# Changing a minibinder against a Dolichocephalovirinae major capsid protein

The target is the major capsid protein of a Dolichocephalovirinae virus, and the sequence here may be just one domain of it. The site spans several strands, neighboring loops and a bit of helix near the N terminus.

Target sequence: MESAVRHQYDALLALQAIGSAAVTATAVGSNKISLQRLTAGRGDLNGRYGQGAFDVVVYVSALDATSGNETYELQFVTYDAAGANETVIEKATITSAQVGEVLEFKFQPITIAKLDADAAQFGVKMVLAGTTPSVTYYAFASQDTH

Starting minibinder, 65 residues: GSNLRPGNLTQAEWLRMLRKMADKGHLAYMALNLIDEMVAEHPEWDTPEMKEARAYILEKIREVQ

Modelled complex:
């Protein structure tokens, strides 16, 4: 029979907690998640990711574009075990076109390990520029169950 | 314990997010988890509109199984 394709919400996988206030200056999201937790099926970066990836689901609730010079770059970032030595794994430009939309980004642990050999924690970072920028967004990871 | 909070979102904005997730099919279970957790933490949000969204989410789950 057909297998269910599903991603389940787990509050321990929140990167920018749902309901977080508007972000008005460049900042890392409300939480960083252990990469070991994201790979819970095997306990390492190479385990389950040979069979699948994890997703980050992002929802943009509001974005200020009134000045016309605002920029918003969502960065996916890793840190070592001490929470230091940030590495940008992936970037996405967010504009008013994404307001009210659900975005998905896939990450493979082998790709992460190639870009940051010491990666131990995963986070999101919103990089803002321009005049009085403001963006409200939520982000959380979902383990691929395929 | 849940870390879910209504925050600055109206119920209508929550409903939009949940329906958009359910429309993706593979995110419908996640939307169900979110709506159930929110209602458990904030019973005052268990409105007819939220119940209708939950029914919509369940229908989307059936469609992808």
């Amino acid at each position: 029979m057909e297998s269910a394709v599903r991603h389940q919400y787990d509050a321990l996988l929140a990167l920018q907690a749902i309901g977080s206030a508007a972000v008005t200056a460049t900042a890392v999201g409300s939480n960083k998640i252990s990469l070991q937790r994201l790979t819970a099926g095997r306990g390492d970066l190479n385990g389950r990711y040979g069979q699948g990836a994890f997703d980050v689901v992002v929802y943009v609730s509001a974005l200020d574009a009134t000045s016309g010079n605002e920029t918003y770059e969502l960065q996916f970032v890793t840190y070592d075990a001490a929470g230091a030595n940030e590495t940008v794994i992936e970037k996405a430009t967010i504009t008013s076109a994404q307001v009210g939309e659900v975005l998905e980004f896939k990450f493979q642990p082998i790709t992460i390990a190639k870009l940051d050999a010491d990666a131990a924690q995963f986070g999101v970072k919103m990089v803002l520029a321009g005049t009085t920028p403001s963006v409200t967004y939520y982000a959380f990871a979902s383990q691929d169950t395929h | 314990g849940s870390n879910l909070r209504p925050g600055n979102l109206t119920q209508a904005e929550w409903l939009r997010m949940l329906r958009k997730m359910a429309d993706k099919g593979h995110l419908a279970y996640m939307a169900l988890n979110l709506i159930d957790e929110m209602v458990a933490e904030h019973p005052e949000w268990d409105t007819p509109e939220m119940k209708e969204a939950r029914a919509y989410i369940l229908e989307k789950i059936r469609e992808v199984q």

Nothing here is measured: all structures and effects on binding are computational predictions. Each round changes the template, meaning the best design so far, and is compared with it. All changes are in the binder.

## Round 1: R16E/H26L

Binder R16 hydrogen bonds to the backbone of target G100, and binder H26 to target E104. What happens when they become glutamate and leucine?

The variant scores level with the template and is not kept. Both bonds disappear; E16 grazes target Y59, while L26 rests against target H7 and H146. The new packing may offset the lost bonds.

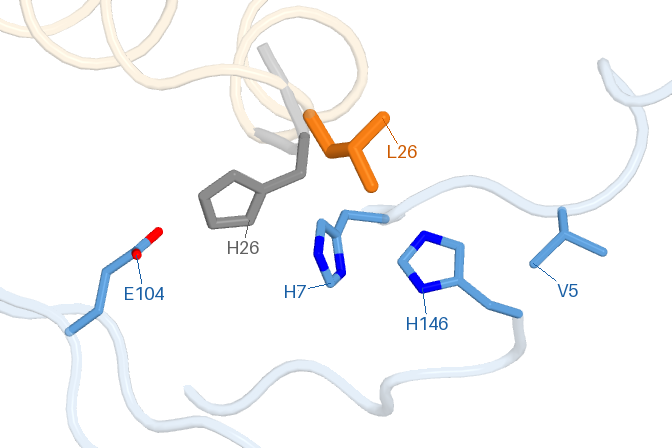
H26L, with the old side chain gray, the new one orange and target V5, H7, E104 and H146 blue. Only one of the repeated predictions is pictured each time, with dashes for its possible hydrogen bonds; only those that persist from model to model count as bonds in the text.

## Round 2: M21G/V64K

M21 in the binder's first helix lies against target V102 and F140, whereas V64 in its third has no lasting target contact. How do glycine and lysine fare in their places?

They are predicted to impair binding, and no reliable pose emerges. Glycine removes a hydrophobic contact and tends to loosen helices, making it the likelier cause, though V64K may contribute.

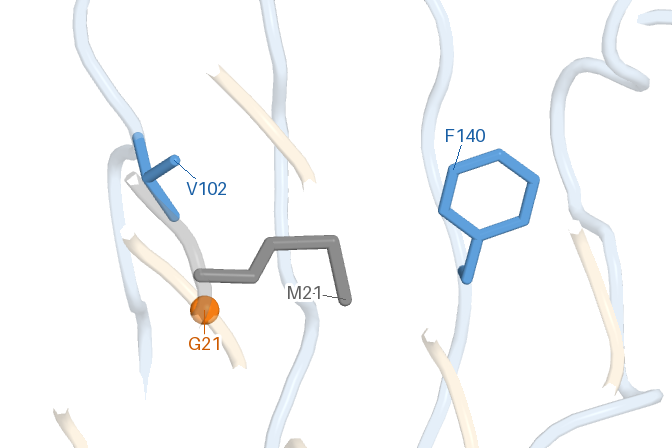
M21G beside target V102 and F140.

## Round 3: N33W/L34K

In the binder's second helix, N33 touches target Y9, and L34 touches target Y9 and F140. What follows from tryptophan at 33 and lysine at 34?

The pair underperforms in silico, and the binder cannot be placed with confidence. Burying a charge could be costly, as could the bulk of tryptophan; this round cannot separate them.

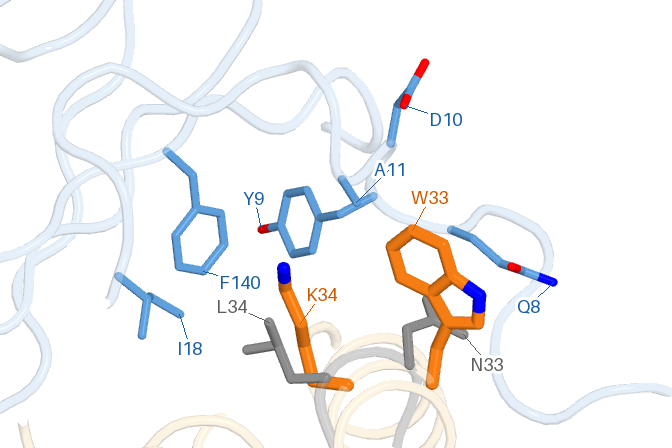
N33W/L34K with nearby target residues, including Y9, I18 and F140.

## Round 4: L34M

What if binder L34, next to target Y9 and F140, alone becomes methionine?

This design scores above the template and takes its place. M34 packs against target Y9 and L12, while the binder's W14, R16 and M21 lose their packing with target I18, G100 and V102, respectively. A flexible, unbranched side chain may fit these hydrophobic loop residues more comfortably.

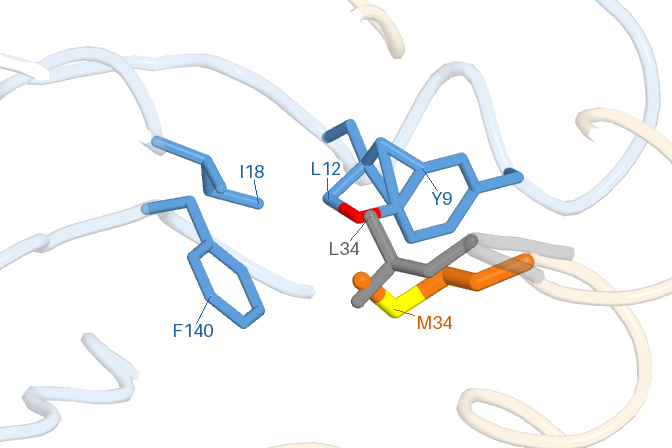
L34M among target Y9, L12, I18 and F140.

## Round 5: R5Y/E37A

Binder R5, in the opening loop, brushes target I18, and E37, in the second helix, leans on target Y9. How does the design respond to tyrosine and alanine there?

It scores far below the template and yields no trustworthy pose. Alanine may give up the packing on target Y9, and tyrosine may disturb the loop, but the share of each is unknown.

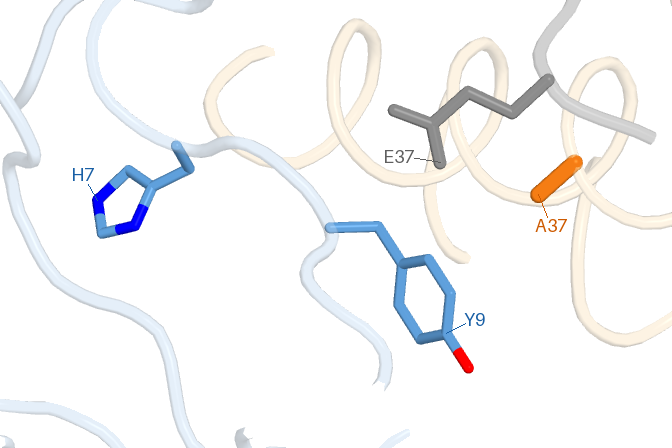
E37A near target H7 and Y9.

## Round 6: N3L

N3 in the binder's opening loop only just reaches target L12. Does leucine make a difference?

Predicted binding is about the same, and the template stays. L3 settles against target Y9, so an added hydrophobic contact need not bring an advantage.

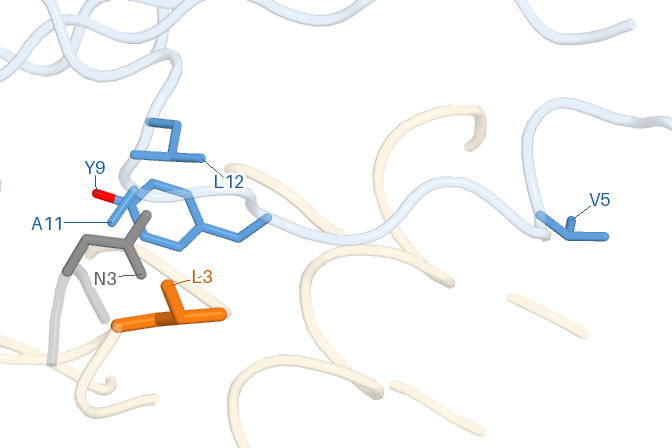
N3L with target V5, Y9, A11 and L12.

## Round 7: L27S

L27 in the binder's second helix sits against target V57 and E104. What does a small, polar serine do here?

It is predicted to impair binding. S27 hydrogen bonds to target E104, the pose shifts, and binder M21 regains target V102. The new bond probably does not repay the loss of hydrophobic cover over target V57.

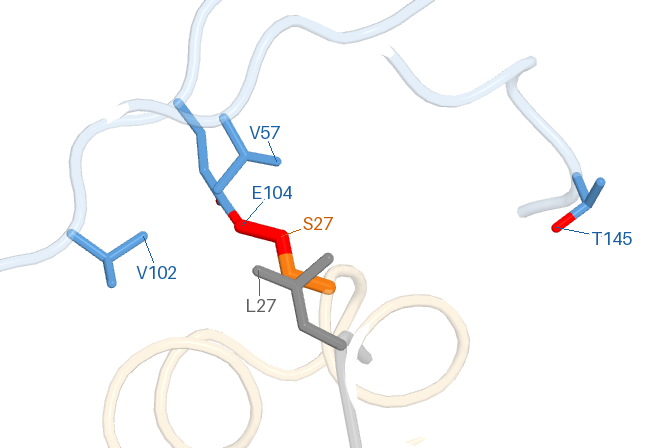
L27S with target V57, V102, E104 and T145.

## Round 8: R5M

Binder R5 makes only glancing contact with target I18. How does methionine compare?

R5M underperforms in silico. M5 holds no steady contact with the target, and binder M21 picks up target V102. These contacts do not explain the decline.

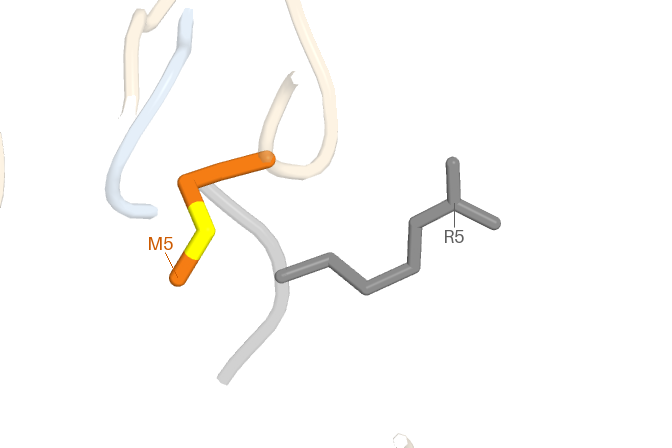
R5M, with the old binder overlaid on the new pose and no target residue near enough to draw.

## Round 9: K20H/N33T

Binder K20, in the first helix, lies along target Y59 and forms a salt bridge with target E101. Binder N33 touches and hydrogen bonds to target Q8. What comes of histidine at 20 and threonine at 33?

The pair is predicted to impair binding severely, leaving no dependable pose. Histidine, shorter and mostly neutral, is unlikely to sustain the salt bridge, and threonine may lose the hydrogen bond or strain the helix. Either or both could be responsible.

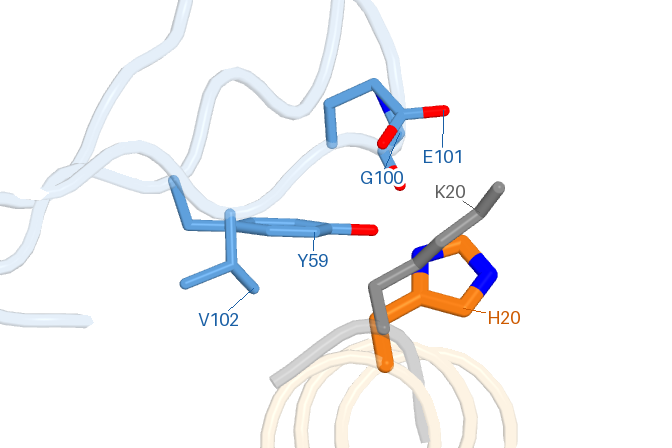
K20H with target Y59, G100, E101 and V102.

## Round 10: E37Y

Binder E37 rests against target Y9. What if it too is a tyrosine?

The variant scores below the template. Y37 still meets target Y9, and binder M21 and M34 gain target V102 and F140, but binder K24 loses its hydrogen bond to the backbone of target V102. That distant loss may outweigh the added packing.

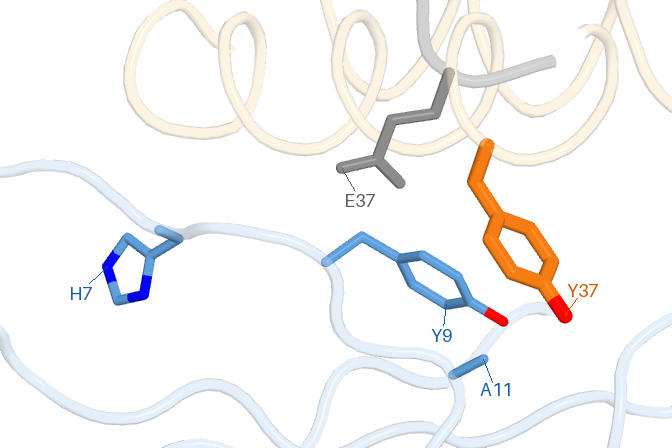
E37Y beside target H7, Y9 and A11.

## Round 11: R16I

In this template, R16 of the binder's first helix merely skims target Y59. How does isoleucine fare?

It underperforms in silico, with the same faint contact. Binder W14, M21 and M34 gain hydrophobic packing, but binder K20 loses its salt bridge to target E101 and binder K24 its bond to the target V102 backbone. Those polar losses are a plausible cause.

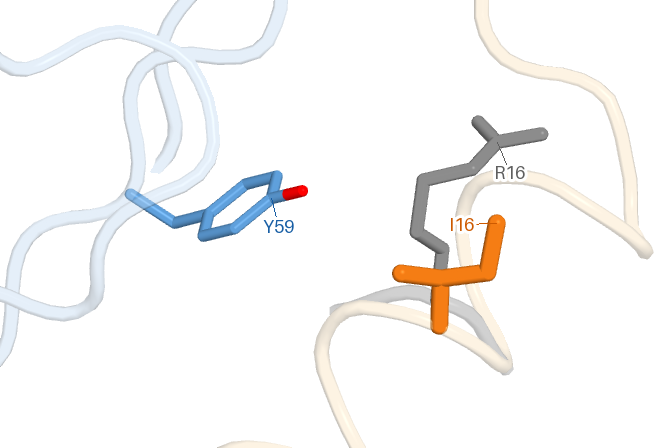
R16I next to target Y59.

## Round 12: N8T/L9M

In the binder's opening loop, N8 grazes target G19 and L9 lies against target Y138. What do threonine and methionine bring?

Together they score below the template. In a shifted pose, T8 meets target G19, M9 spans target Y59 and Y138, and binder M21 and M34 gain target V102 and F140. The added contacts leave the outcome unexplained, and neither change can be singled out.

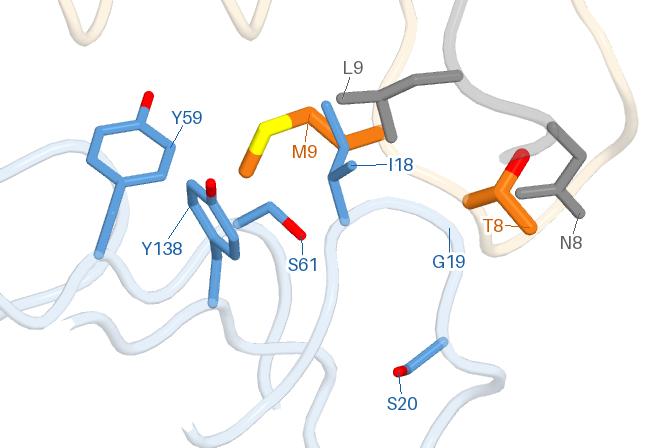
N8T/L9M with target residues including I18, G19, Y59 and Y138.

## Round 13: L9I

Does it matter if binder L9, against target Y138, becomes its isomer isoleucine?

The change is predicted to improve binding and joins L34M in the template. I9 keeps target Y138 and adds target I18. As the pose adjusts, binder E13 gains a hydrogen bond to target S61 and binder M21 meets target V102. Branching nearer the backbone may seat the loop better.

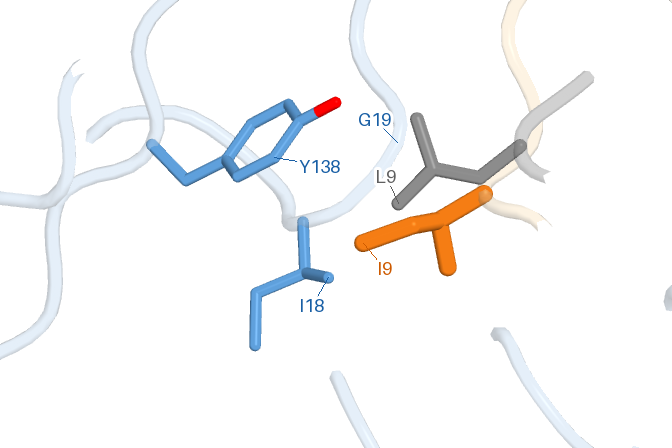
L9I with target I18, G19 and Y138.

## Round 14: I9V

Binder I9 now contacts target I18 and Y138. What about valine, with the same branching and one carbon fewer?

Valine scores below isoleucine. It only brushes target I18 and G19, the binder moves, and its H26 parts from target H146. Branching alone seems insufficient without the length to reach target Y138.

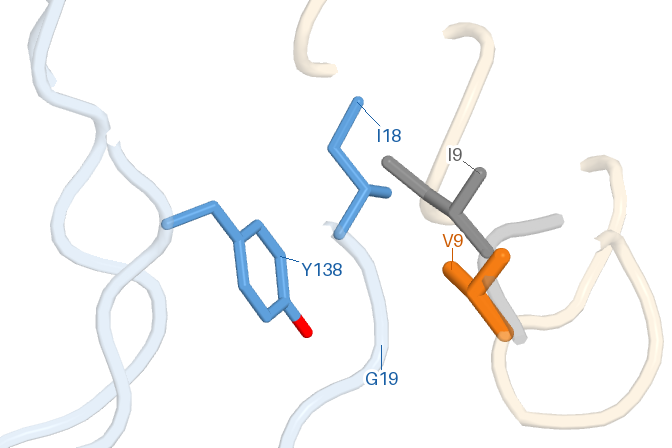
I9V with target I18, G19 and Y138.

## Round 15: E44F

Binder E44 occupies a loop with no persistent target contact. What is the effect of phenylalanine?

It is predicted to impair binding. The pose shifts, and F44 finds no steady partner either. The contacts offer no explanation, although an exposed aromatic ring in place of a charge may suit the binder itself poorly.

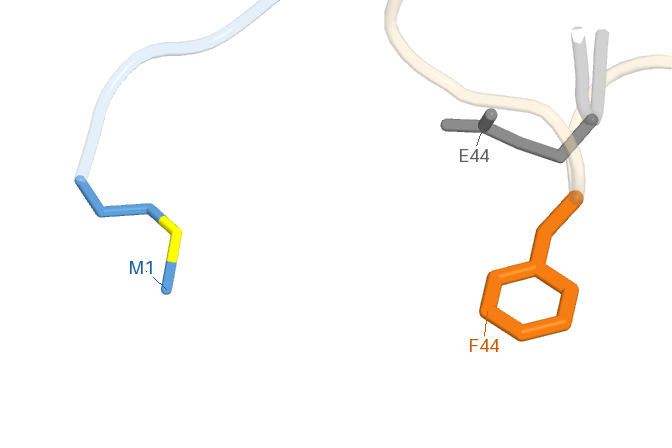
E44F with target M1.

## Round 16: E37P

Binder E37 by now has just a marginal contact with target Q8. How does proline behave at this helical position?

The design performs about as well as the template in silico and is not adopted. The pose moves, and P37 has no stable target contact. Proline usually disrupts helices, and the contacts do not show why it is tolerated here.

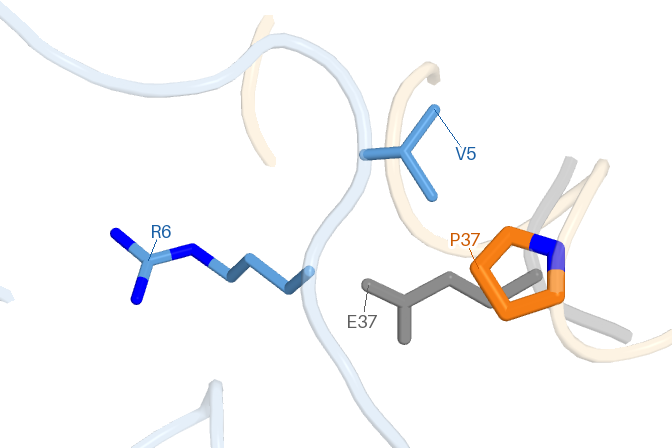
E37P with target V5 and R6, the old binder superimposed on the new pose.

## Round 17: L4R

L4 in the binder's opening loop has no consistent target contact in this template. What happens with arginine?

Predicted binding is essentially unchanged, so leucine stays. The pose shifts, but R4 is just as unengaged, which may be why the charge matters little.

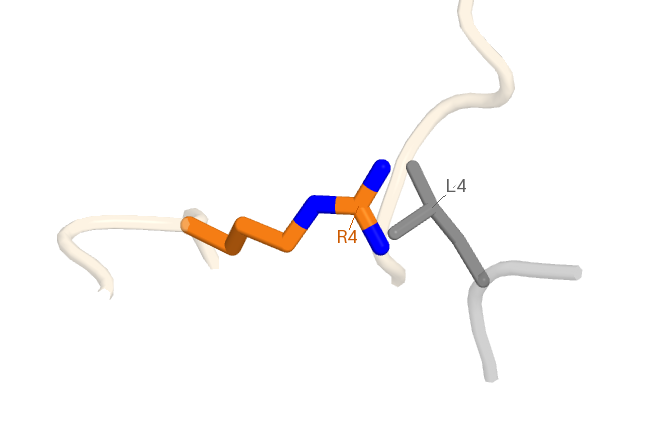
L4R, with the old binder overlaid on the new pose and no target residue within drawing range.

## Round 18: L27Y

Binder L27 covers target V57 and E104. How does the larger tyrosine compare?

It scores on a par with the template and is not carried forward. Y27 keeps both contacts and hydrogen bonds to target D55. In the altered pose, binder N8 and R16 gain packing with target G19 and G100, while binder I9 and H26 lose theirs with target I18 and E104. Gains and losses may cancel; set beside serine, this suggests that covering target V57 is what counts.

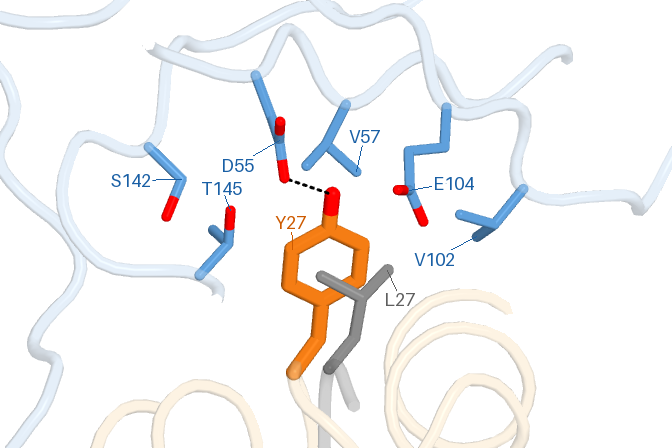
L27Y with target residues including D55, V57 and E104.

## Round 19: W14F/H42N

W14 in the binder's first helix lightly touches target I18, and its loop residue H42 has no steady target contact. What results from phenylalanine and asparagine?

The pair outperforms the template in silico, and both changes are kept. F14 packs against target I18, while N42 remains unengaged. The pose shifts: binder L4 reaches target I18, binder N8 bonds to the backbone of target G19 and touches target A21, and binder H26 leaves target H146. The smaller ring may let the opening loop draw closer, though a contribution from H42N cannot be excluded.

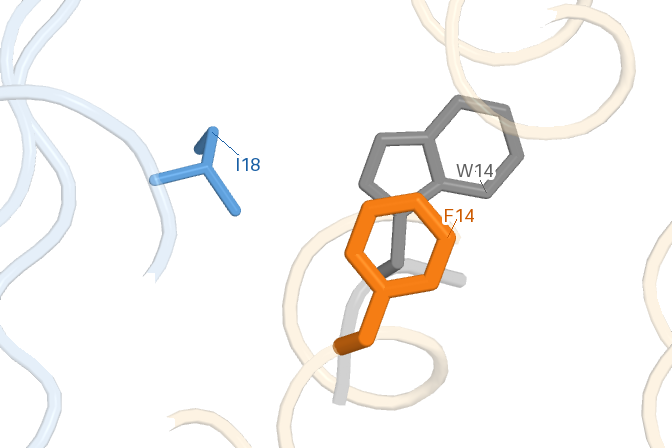
W14F beside target I18.

## L9I/W14F/L34M/H42N together

The best design overall carries these four changes and scores far above the start, with a confidently predicted interface.

Final sequence: GSNLRPGNITQAEFLRMLRKMADKGHLAYMALNMIDEMVAENPEWDTPEMKEARAYILEKIREVQ

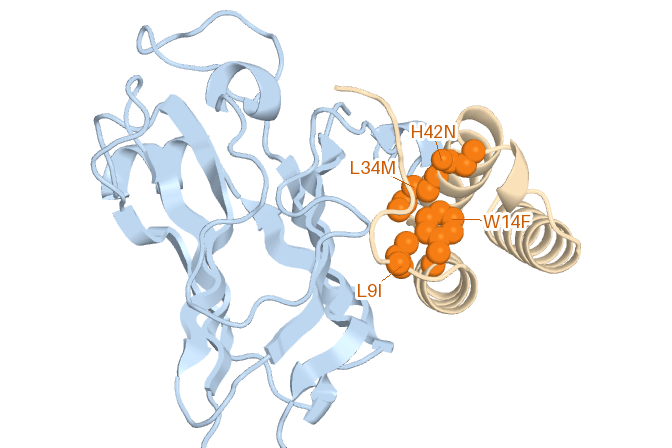
The whole final complex, with the target pale blue, the binder pale orange and side chains that differ from the start as orange spheres.

## What does this target want from a binder?

The predictions favor a hydrophobic center with closely fitted side chains. Binder I9, F14, M17 and M34 gather around target I18, with I9 also reaching target Y138. Binder M21, M30 and M34 cover target F140, and the latter two also meet target Y9. At binder position 9, isoleucine is preferred to leucine or valine, and at 34, methionine to leucine. Position 27 appears to need enough bulk to cover target V57, which leucine and tyrosine both supply. Phenylalanine at 14 is supported only in company with H42N.

Around this center, the modelled interface uses polar side chains. Binder K20 forms a salt bridge with target E101, binder E13 hydrogen bonds to target Y59 and S61, binder H26 to target E104, and binder N8 to the backbone of target G19.

The predictions disfavor the binder changes L27S and I9V, which shorten packing side chains, and R5M, R16I, E37Y and E44F, which trade peripheral charges for hydrophobic or aromatic groups. M21G, L34K and K20H also call for caution, although each appears only alongside another change. Extra contacts alone are a poor guide: the favored designs refine the shape of hydrophobic residues already facing the target and keep the polar partners around them.